# A nanobody against ribosomal protein uS8

A binder that covers a mixed protein surface has to bury nonpolar groups while giving polar ones a substitute for the water they lose. The site on small ribosomal subunit protein uS8 from the Parcubacteria group posed this problem across helix, strand and loop, where aromatic rings lay among charged side chains and exposed backbone. All structures here were modelled, so every effect on binding should be read as a prediction rather than a measurement.

Target sequence: MHDPIADMLISIKNAGNAGKSTAVVPFSKMKETIATVLFQNGFIASYAKKGKKVVKTLELGIAFDGKQPRVANVARVSKPSKRVYIKAAEIKLVKNGYGLLVLSTPKGVMTGAEARKAQVGGEALFKIW

Starting nanobody: QVQLVESGGGMVQPGGSLRLSCAASGFTSKNYADSWVRRAPGKGPEWVSYISYDGDEKIYADSVKGRFTISRDNAKNTLYLQMNSLKPEDTALYYCARLAFRRRRARVYWGQGTQVTVSS

Folding the sequences together gives this model.
Amino acid sequence: MHDPIADMLISIKNAGNAGKSTAVVPFSKMKETIATVLFQNGFIASYAKKGKKVVKTLELGIAFDGKQPRVANVARVSKPSKRVYIKAAEIKLVKNGYGLLVLSTPKGVMTGAEARKAQVGGEALFKIW
Amino acid sequence: QVQLVESGGGMVQPGGSLRLSCAASGFTSKNYADSWVRRAPGKGPEWVSYISYDGDEKIYADSVKGRFTISRDNAKNTLYLQMNSLKPEDTALYYCARLAFRRRRARVYWGQGTQVTVSS
């Protein structure tokens, strides 16, 4: 509960390991923004806001390479209890490019590669591979 | 070289129907998951529908459920979106997107898009 981003990432990993086609998490704009980045980079297969007026969820389609889930593991970098900021020059590949670093920057939520190209640093949210 | 080419867009009145096609070529792996994604004027991408690599699972955004049907003909390497009961809010540039893997790296390939305009 104290870390909704970590909860979302764990839900994706767990759904994949269980062979489930979807993971459902409580909706937020931040989670939707993260889901867009993950979808565009092939880490999830779909994302859809679901639910009625008061209670909304985000349904995340799990990406599979055949029967193997795309997401092998996740690592939270910045936590609510300890924020981690990095400069553009400090951004490194995740798993030799197999994985992804996601940052929150002044220019929006983006990948490490995008942040490096835009020469912006930000809060390092998580790694996913 | 891989390529995705959408077709079947056009202008239609509210309540009308269109069938979009996405012809795929140059893909070497059979493990693809396909989506339709749309972008309305001034808005970001909105995922519309998904079909799994084996075709066993189809998922729809709530905004189109019951009106749109995704399908795929693997012999023709073609993805379809049947759009019924169209509404003005369905007006958008519609893209097909293919999630494909090579050496466990995922890549999403996009077509150029086909315009759907629903107006009275």

Residues are numbered sequentially along each chain, not by an antibody scheme. All changes were in the nanobody, and each mutant was built on and compared with the current lead, the best design up to that point.

## 1. A106→G

The first change removed a methyl group from CDR3. The starting nanobody had no reliable placement on the target, so A106 had no assignable partners.

The modelled interaction got stronger, and the mutant became the current lead. It took up a defined position, with G106 grazing target N41 and R70. Glycine may have allowed a closer approach, or a backbone conformation difficult for other residues.

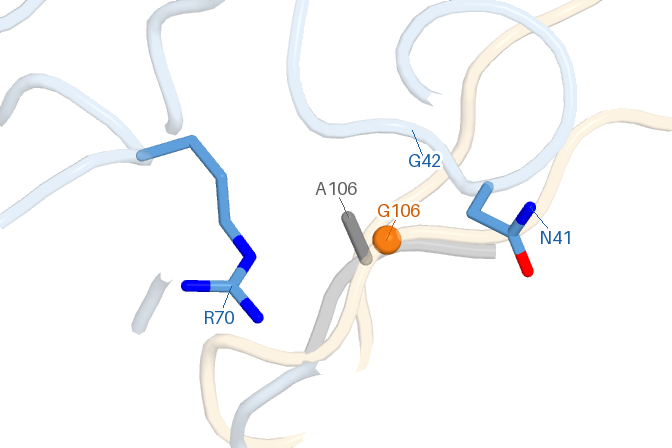
A106→G beside target N41, G42 and R70, with the old residue gray, the new one orange and the target's residues blue. In every panel, a dashed line is a polar contact in that particular model; some don't hold up in repeat predictions, and the text doesn't count them.

## 2. F101→I and V108→I

Two CDR3 residues became isoleucine. F101 had rested against target F64, D65 and R70, while V108 had brushed target F39, Q40 and G42.

The pair weakened the modelled interaction and was dropped. No dependable binding geometry remained to show whether either change, or their combination, was responsible.

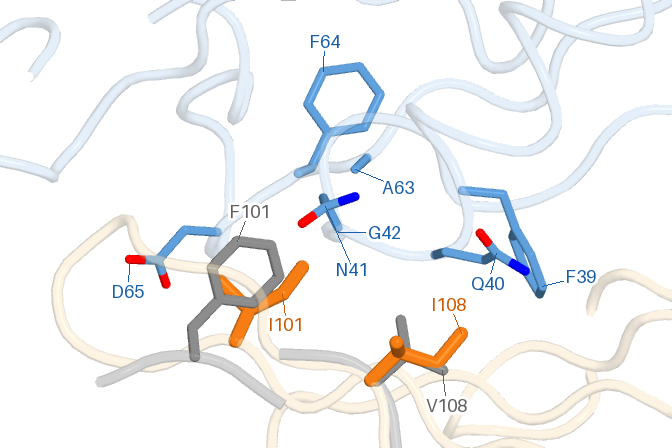
F101→I and V108→I, with target residues including F39, Q40, F64 and D65.

## 3. S35→V, Y53→S, R104→Q and R105→F

S35 in CDR1 had contacted target F39, and Y53 in CDR2 had no regular partner. In CDR3, R104 had formed a salt bridge with target D65 and leaned on Q68, while R105 had lain against target Y98.

The modelled interaction became much weaker, and the current lead stood. The mutant could not be placed with confidence. Losing the salt bridge was a plausible cause, though inseparable from the other changes.

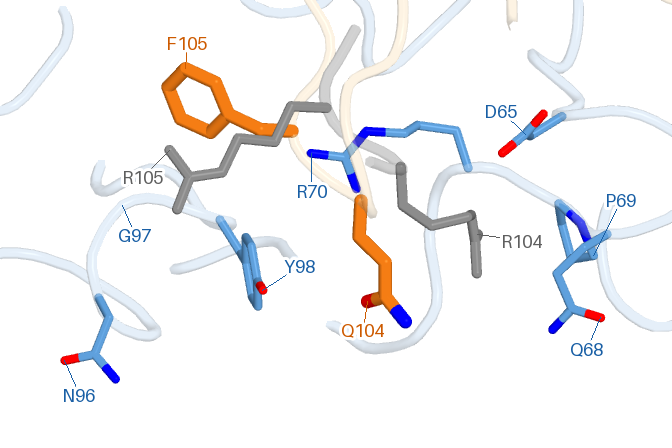
R104→Q and R105→F near target D65, Q68 and Y98.

## 4. F101→S and V108→N

Small polar side chains replaced the ring that had met target F64, D65 and R70 and the valine at the edge of target F39, Q40 and G42.

This mutant was set aside with a far weaker modelled interaction and no settled position. Serine and asparagine offer little nonpolar surface and are costly to bury without hydrogen-bond partners, which may have contributed.

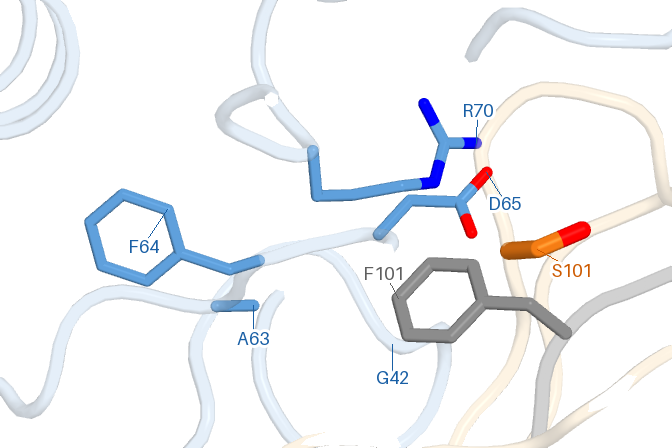
F101→S among target A63, F64, D65 and R70.

## 5. R104→L

Leucine alone replaced the arginine that had paired with target D65 and rested on Q68.

The modelled interaction weakened, so arginine stayed. The mutant lacked a reliable orientation, suggesting that a hydrocarbon could not stand in for arginine's reach, charge and hydrogen bonding beside this polar loop.

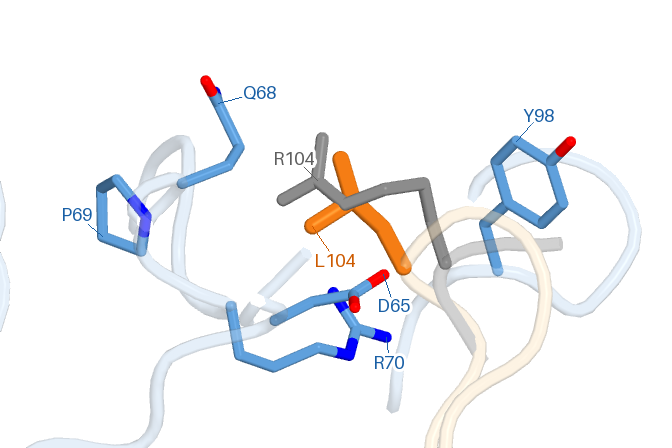
R104→L with target D65, Q68 and Y98.

## 6. Y50→P, I59→N, L99→M and F101→N

In CDR2, Y50 had covered target A45 and S46, and I59 had just reached target T22 and E59. In CDR3, L99 had sat against target G42 and A63, and F101 against target F64, D65 and R70.

A weaker modelled interaction left the current lead in place. The mutant's position was uncertain. Proline could have distorted its strand, and both asparagines removed nonpolar surface, but no single cause was isolated.

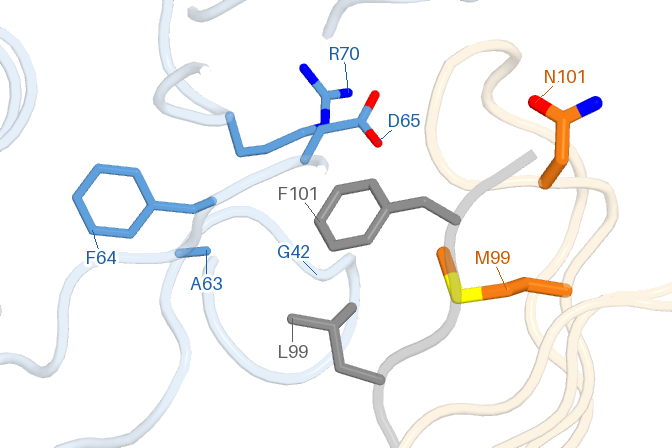
F101→N and L99→M near target G42, A63, F64 and D65.

## 7. A33→S, S52→N, E57→K and V108→I

Neither A33 in CDR1 nor S52 in CDR2 had made lasting contact. E57 in CDR2 had hydrogen-bonded to target S21, and V108 had skimmed target F39, Q40 and G42.

Together the changes strengthened the modelled interaction, and all four were carried forward. I108 now fitted against target F39 and Q40, and K57 kept the bond to target S21. S33 lightly touched target A45, while N52 found no consistent partner. Fuller packing at 108 was a possible contributor, but the same change had appeared in the weaker mutant 2, so its company probably mattered.

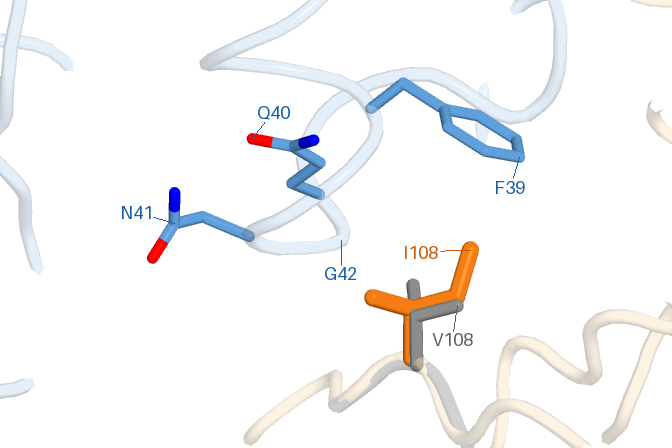
V108→I beside target F39, Q40, N41 and G42.

## 8. N31→V and R104→K

Both original residues had engaged target D65, N31 from CDR1 by a hydrogen bond and R104 by a salt bridge.

The modelled interaction weakened sharply, and neither change was kept. No trustworthy arrangement emerged. Valine has no hydrogen-bonding side chain, and lysine keeps arginine's charge without its flat array of donors, so both links to the loop may have suffered.

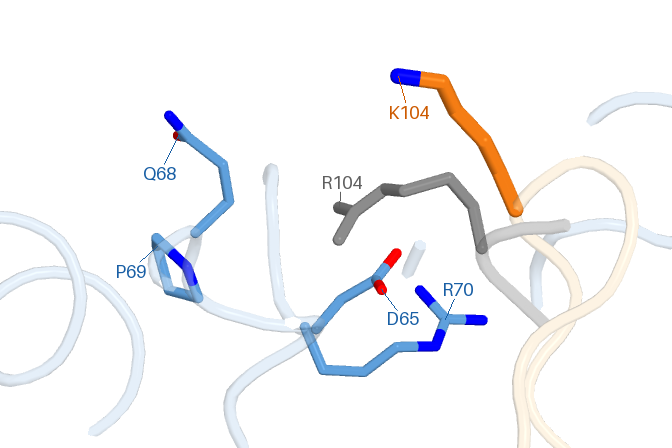
R104→K near target D65, Q68, P69 and R70.

## 9. A100→V and F101→I

Adjacent CDR3 residues received β-branched side chains. A100 had no persistent target contact, whereas F101 still lay against target F64, D65 and R70.

The modelled interaction became much stronger, making this mutant the current lead. I101 nestled against target A63, F64 and D65, while V100 remained without a steady partner. Elsewhere, N31 moved its hydrogen bond from target D65 to the F64 backbone, D62 gained a backbone-to-backbone bond with target K49, and A97 met target F39. R105 lost a bond to the backbone of target G97.

Since F101→I had also been part of mutant 2, isoleucine was not simply superior. Valine next door, or the changes adopted in between, may have helped the loop seat differently.

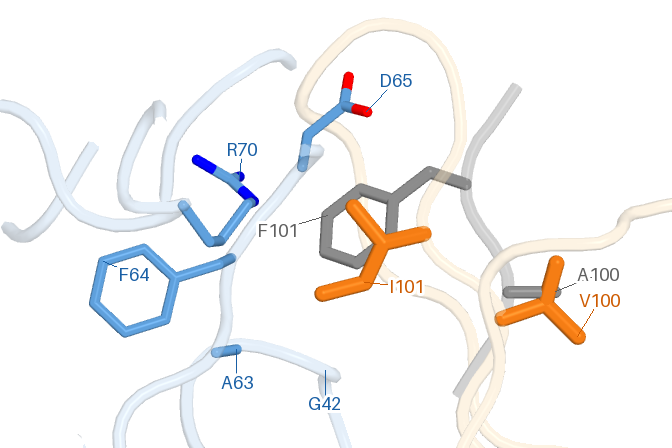
F101→I and A100→V with target A63, F64, D65 and R70.

## 10. S33→G and R105→N

S33 had made glancing contact with target A45, and R105 had rested on target Y98.

The result was a much weaker modelled interaction, and the changes were discarded. G33 had no regular partner, N105 only grazed target R70, and N31 lost its bond to the target F64 backbone. Asparagine was probably too short to cover the tyrosine, although added flexibility at 33 could also have mattered.

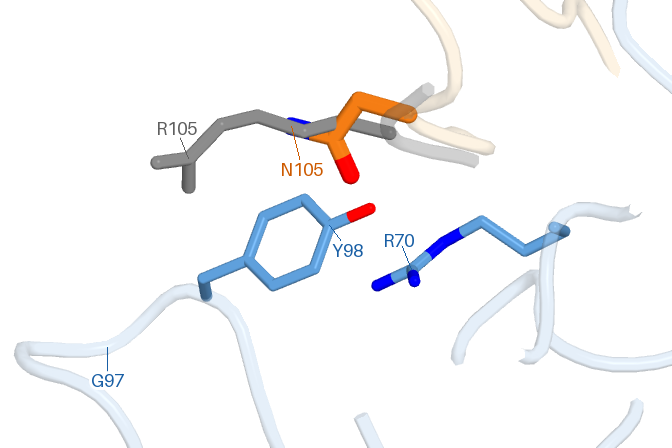
R105→N near target R70, G97 and Y98.

## 11. G106→S

A small hydroxyl-bearing side chain was added where glycine had lightly touched target N41, G42 and R70.

The modelled interaction got far weaker, and glycine was retained. S106 pressed against target G42 and hydrogen-bonded to its backbone and to target R70. However, N31 and D62 lost their bonds to the target backbone at F64 and K49, and A97 left target F39. The local gains apparently came at the expense of the wider fit.

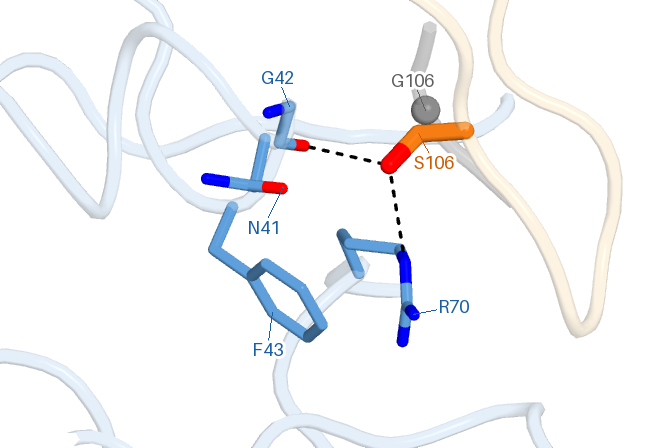
G106→S among target N41, G42, F43 and R70.

## 12. N31→A, I59→N, L99→K and R105→V

N31 had bonded to the target F64 backbone, and I59 had skirted target S46, A48, K50 and E59. L99 had packed against target G42 and A45, and R105 against target Y98.

These changes greatly weakened the modelled interaction and were abandoned. The mutant had no convincing placement. Putting a charge into leucine's nonpolar contact was one likely liability, alongside the shortened side chains at 31 and 105.

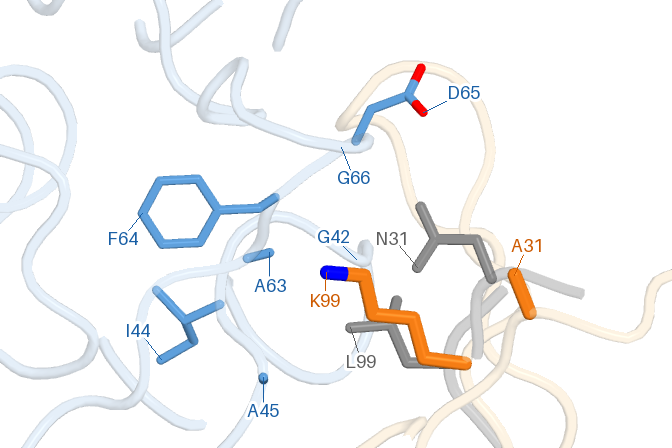
L99→K and N31→A laid onto the earlier design's pose, near target G42, A45, F64 and D65.

## 13. G106→T

Threonine, with a hydroxyl and a methyl group, replaced the glycine bordering target N41, G42 and R70.

The modelled interaction was again much weaker, and the current lead was unchanged. T106 contacted target G42 and bonded to its backbone, and D62 gained a salt bridge with target K50. Yet S35 and A97 came away from target F39, and R104 from target Q68. As with serine, accommodating a side chain here seemed to disturb contacts elsewhere.

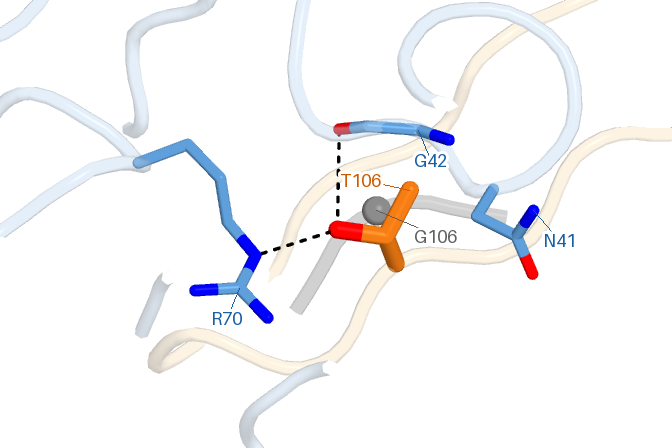
G106→T beside target N41, G42 and R70.

## 14. D56→S and I108→M

D56 in CDR2 had no stable contact, while I108 had lain against target F39 and Q40.

With a stronger modelled interaction, this mutant took over as the current lead. M108 kept the same partners, S56 gained none, and A97 lost contact with target F39. The contacts did not explain the gain. Flexible methionine may have suited the aromatic ring, or removing a negative charge may have helped.

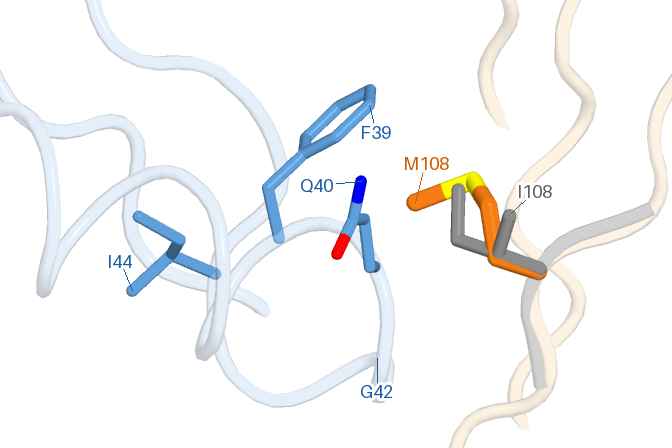
I108→M with target F39, Q40, G42 and I44.

## 15. S29→Y, K30→S, K57→E and I101→R

S29 and K30 in CDR1 had not consistently touched the target. K57 had hydrogen-bonded to target S21, and I101 had fitted against target A63, F64 and D65.

The modelled interaction weakened greatly, and the mutant was dropped. Its binding geometry was unresolved. Glutamate at 57 had bonded to target S21 in earlier designs, so suspicion fell more on the long, charged arginine at 101, though it was not tested alone.

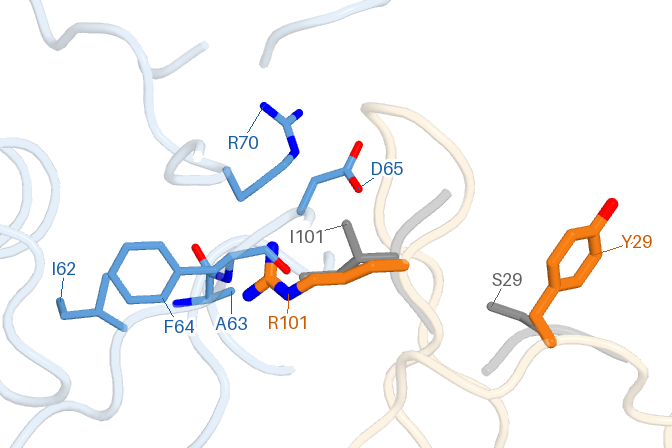
I101→R and S29→Y laid onto the earlier design's pose, near target A63, F64 and D65.

## 16. K57→S and G106→L

This mutant shortened the lysine bonded to target S21 and put leucine where glycine had brushed target N41, G42 and R70.

A far weaker modelled interaction ruled it out. It had no well-defined position. Crowding at 106 would agree with the serine and threonine results, and S57 may also have fallen short of its partner.

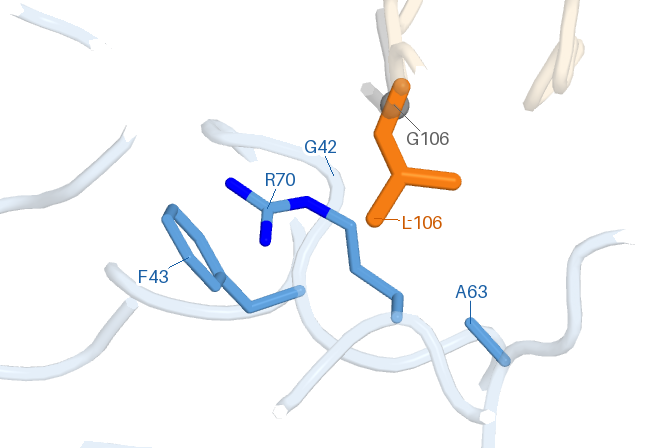
G106→L laid onto the earlier design's pose, among target G42, F43, A63 and R70.

## 17. N31→H and R105→D

Histidine replaced the asparagine bonded to the target F64 backbone, and aspartate replaced the arginine lying on target Y98.

The modelled interaction became much weaker, and the current lead remained. The nanobody shifted, leaving H31 and D105 in marginal contact with target D65 and G97, respectively. S35 lost target F39, framework W47 lost target Y47 and A48, and D62 approached the like-charged target E59. Losing one or both loop contacts probably let the whole interface slip.

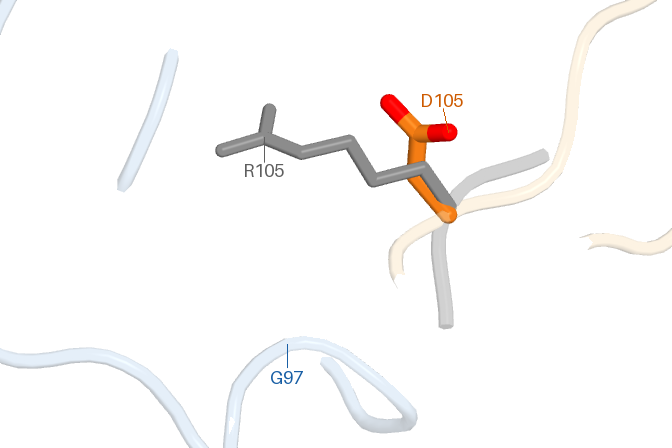
R105→D near target G97, with the old binder laid onto the new pose.

## The resulting design

Mutant 14 was the best overall, with a confidently placed complex and a far stronger modelled interaction than the start. It carried A33→S, S52→N, D56→S, E57→K, A100→V, F101→I, A106→G and V108→M.

Final nanobody: QVQLVESGGGMVQPGGSLRLSCAASGFTSKNYSDSWVRRAPGKGPEWVSYINYDGSKKIYADSVKGRFTISRDNAKNTLYLQMNSLKPEDTALYYCARLVIRRRRGRMYWGQGTQVTVSS

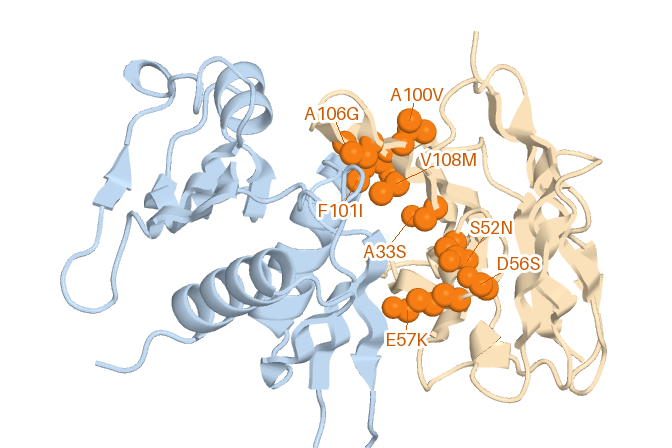
The whole final complex, with the target pale blue, the nanobody pale orange and side chains that differ from the start as orange spheres.

## What this target wants from a binder

The predictions favored a largely nonpolar surround for target F39, supplied by nanobody S35, V37, W47, M108 and W110. Along the neighboring target strand, nanobody W47 and Y50 provided packing, while Y60 and D62 added backbone hydrogen bonds. D62 also formed a salt bridge with target K50.

In CDR3, they favored hydrophobic side chains at 99, 101 and 108, with V100 and I101 beneficial as a pair, and glycine at 106. Arginine was preferred at 104 and 105. Both finally lay against target Y98, and R104 held target D65 through a backbone hydrogen bond in place of the earlier salt bridge, so shape may have mattered as well as charge. Outside CDR3, N31 and K57 supplied hydrogen bonds to the target F64 backbone and S21.

The predictions disfavored every side chain tried at 106, even those that made new hydrogen bonds. Mutants with polar or charged residues at 99, 101 or 108, or with N31, R104 or R105 replaced, also had weaker modelled interactions. Most carried several changes, so the firmest guidance was to keep G106 and R104.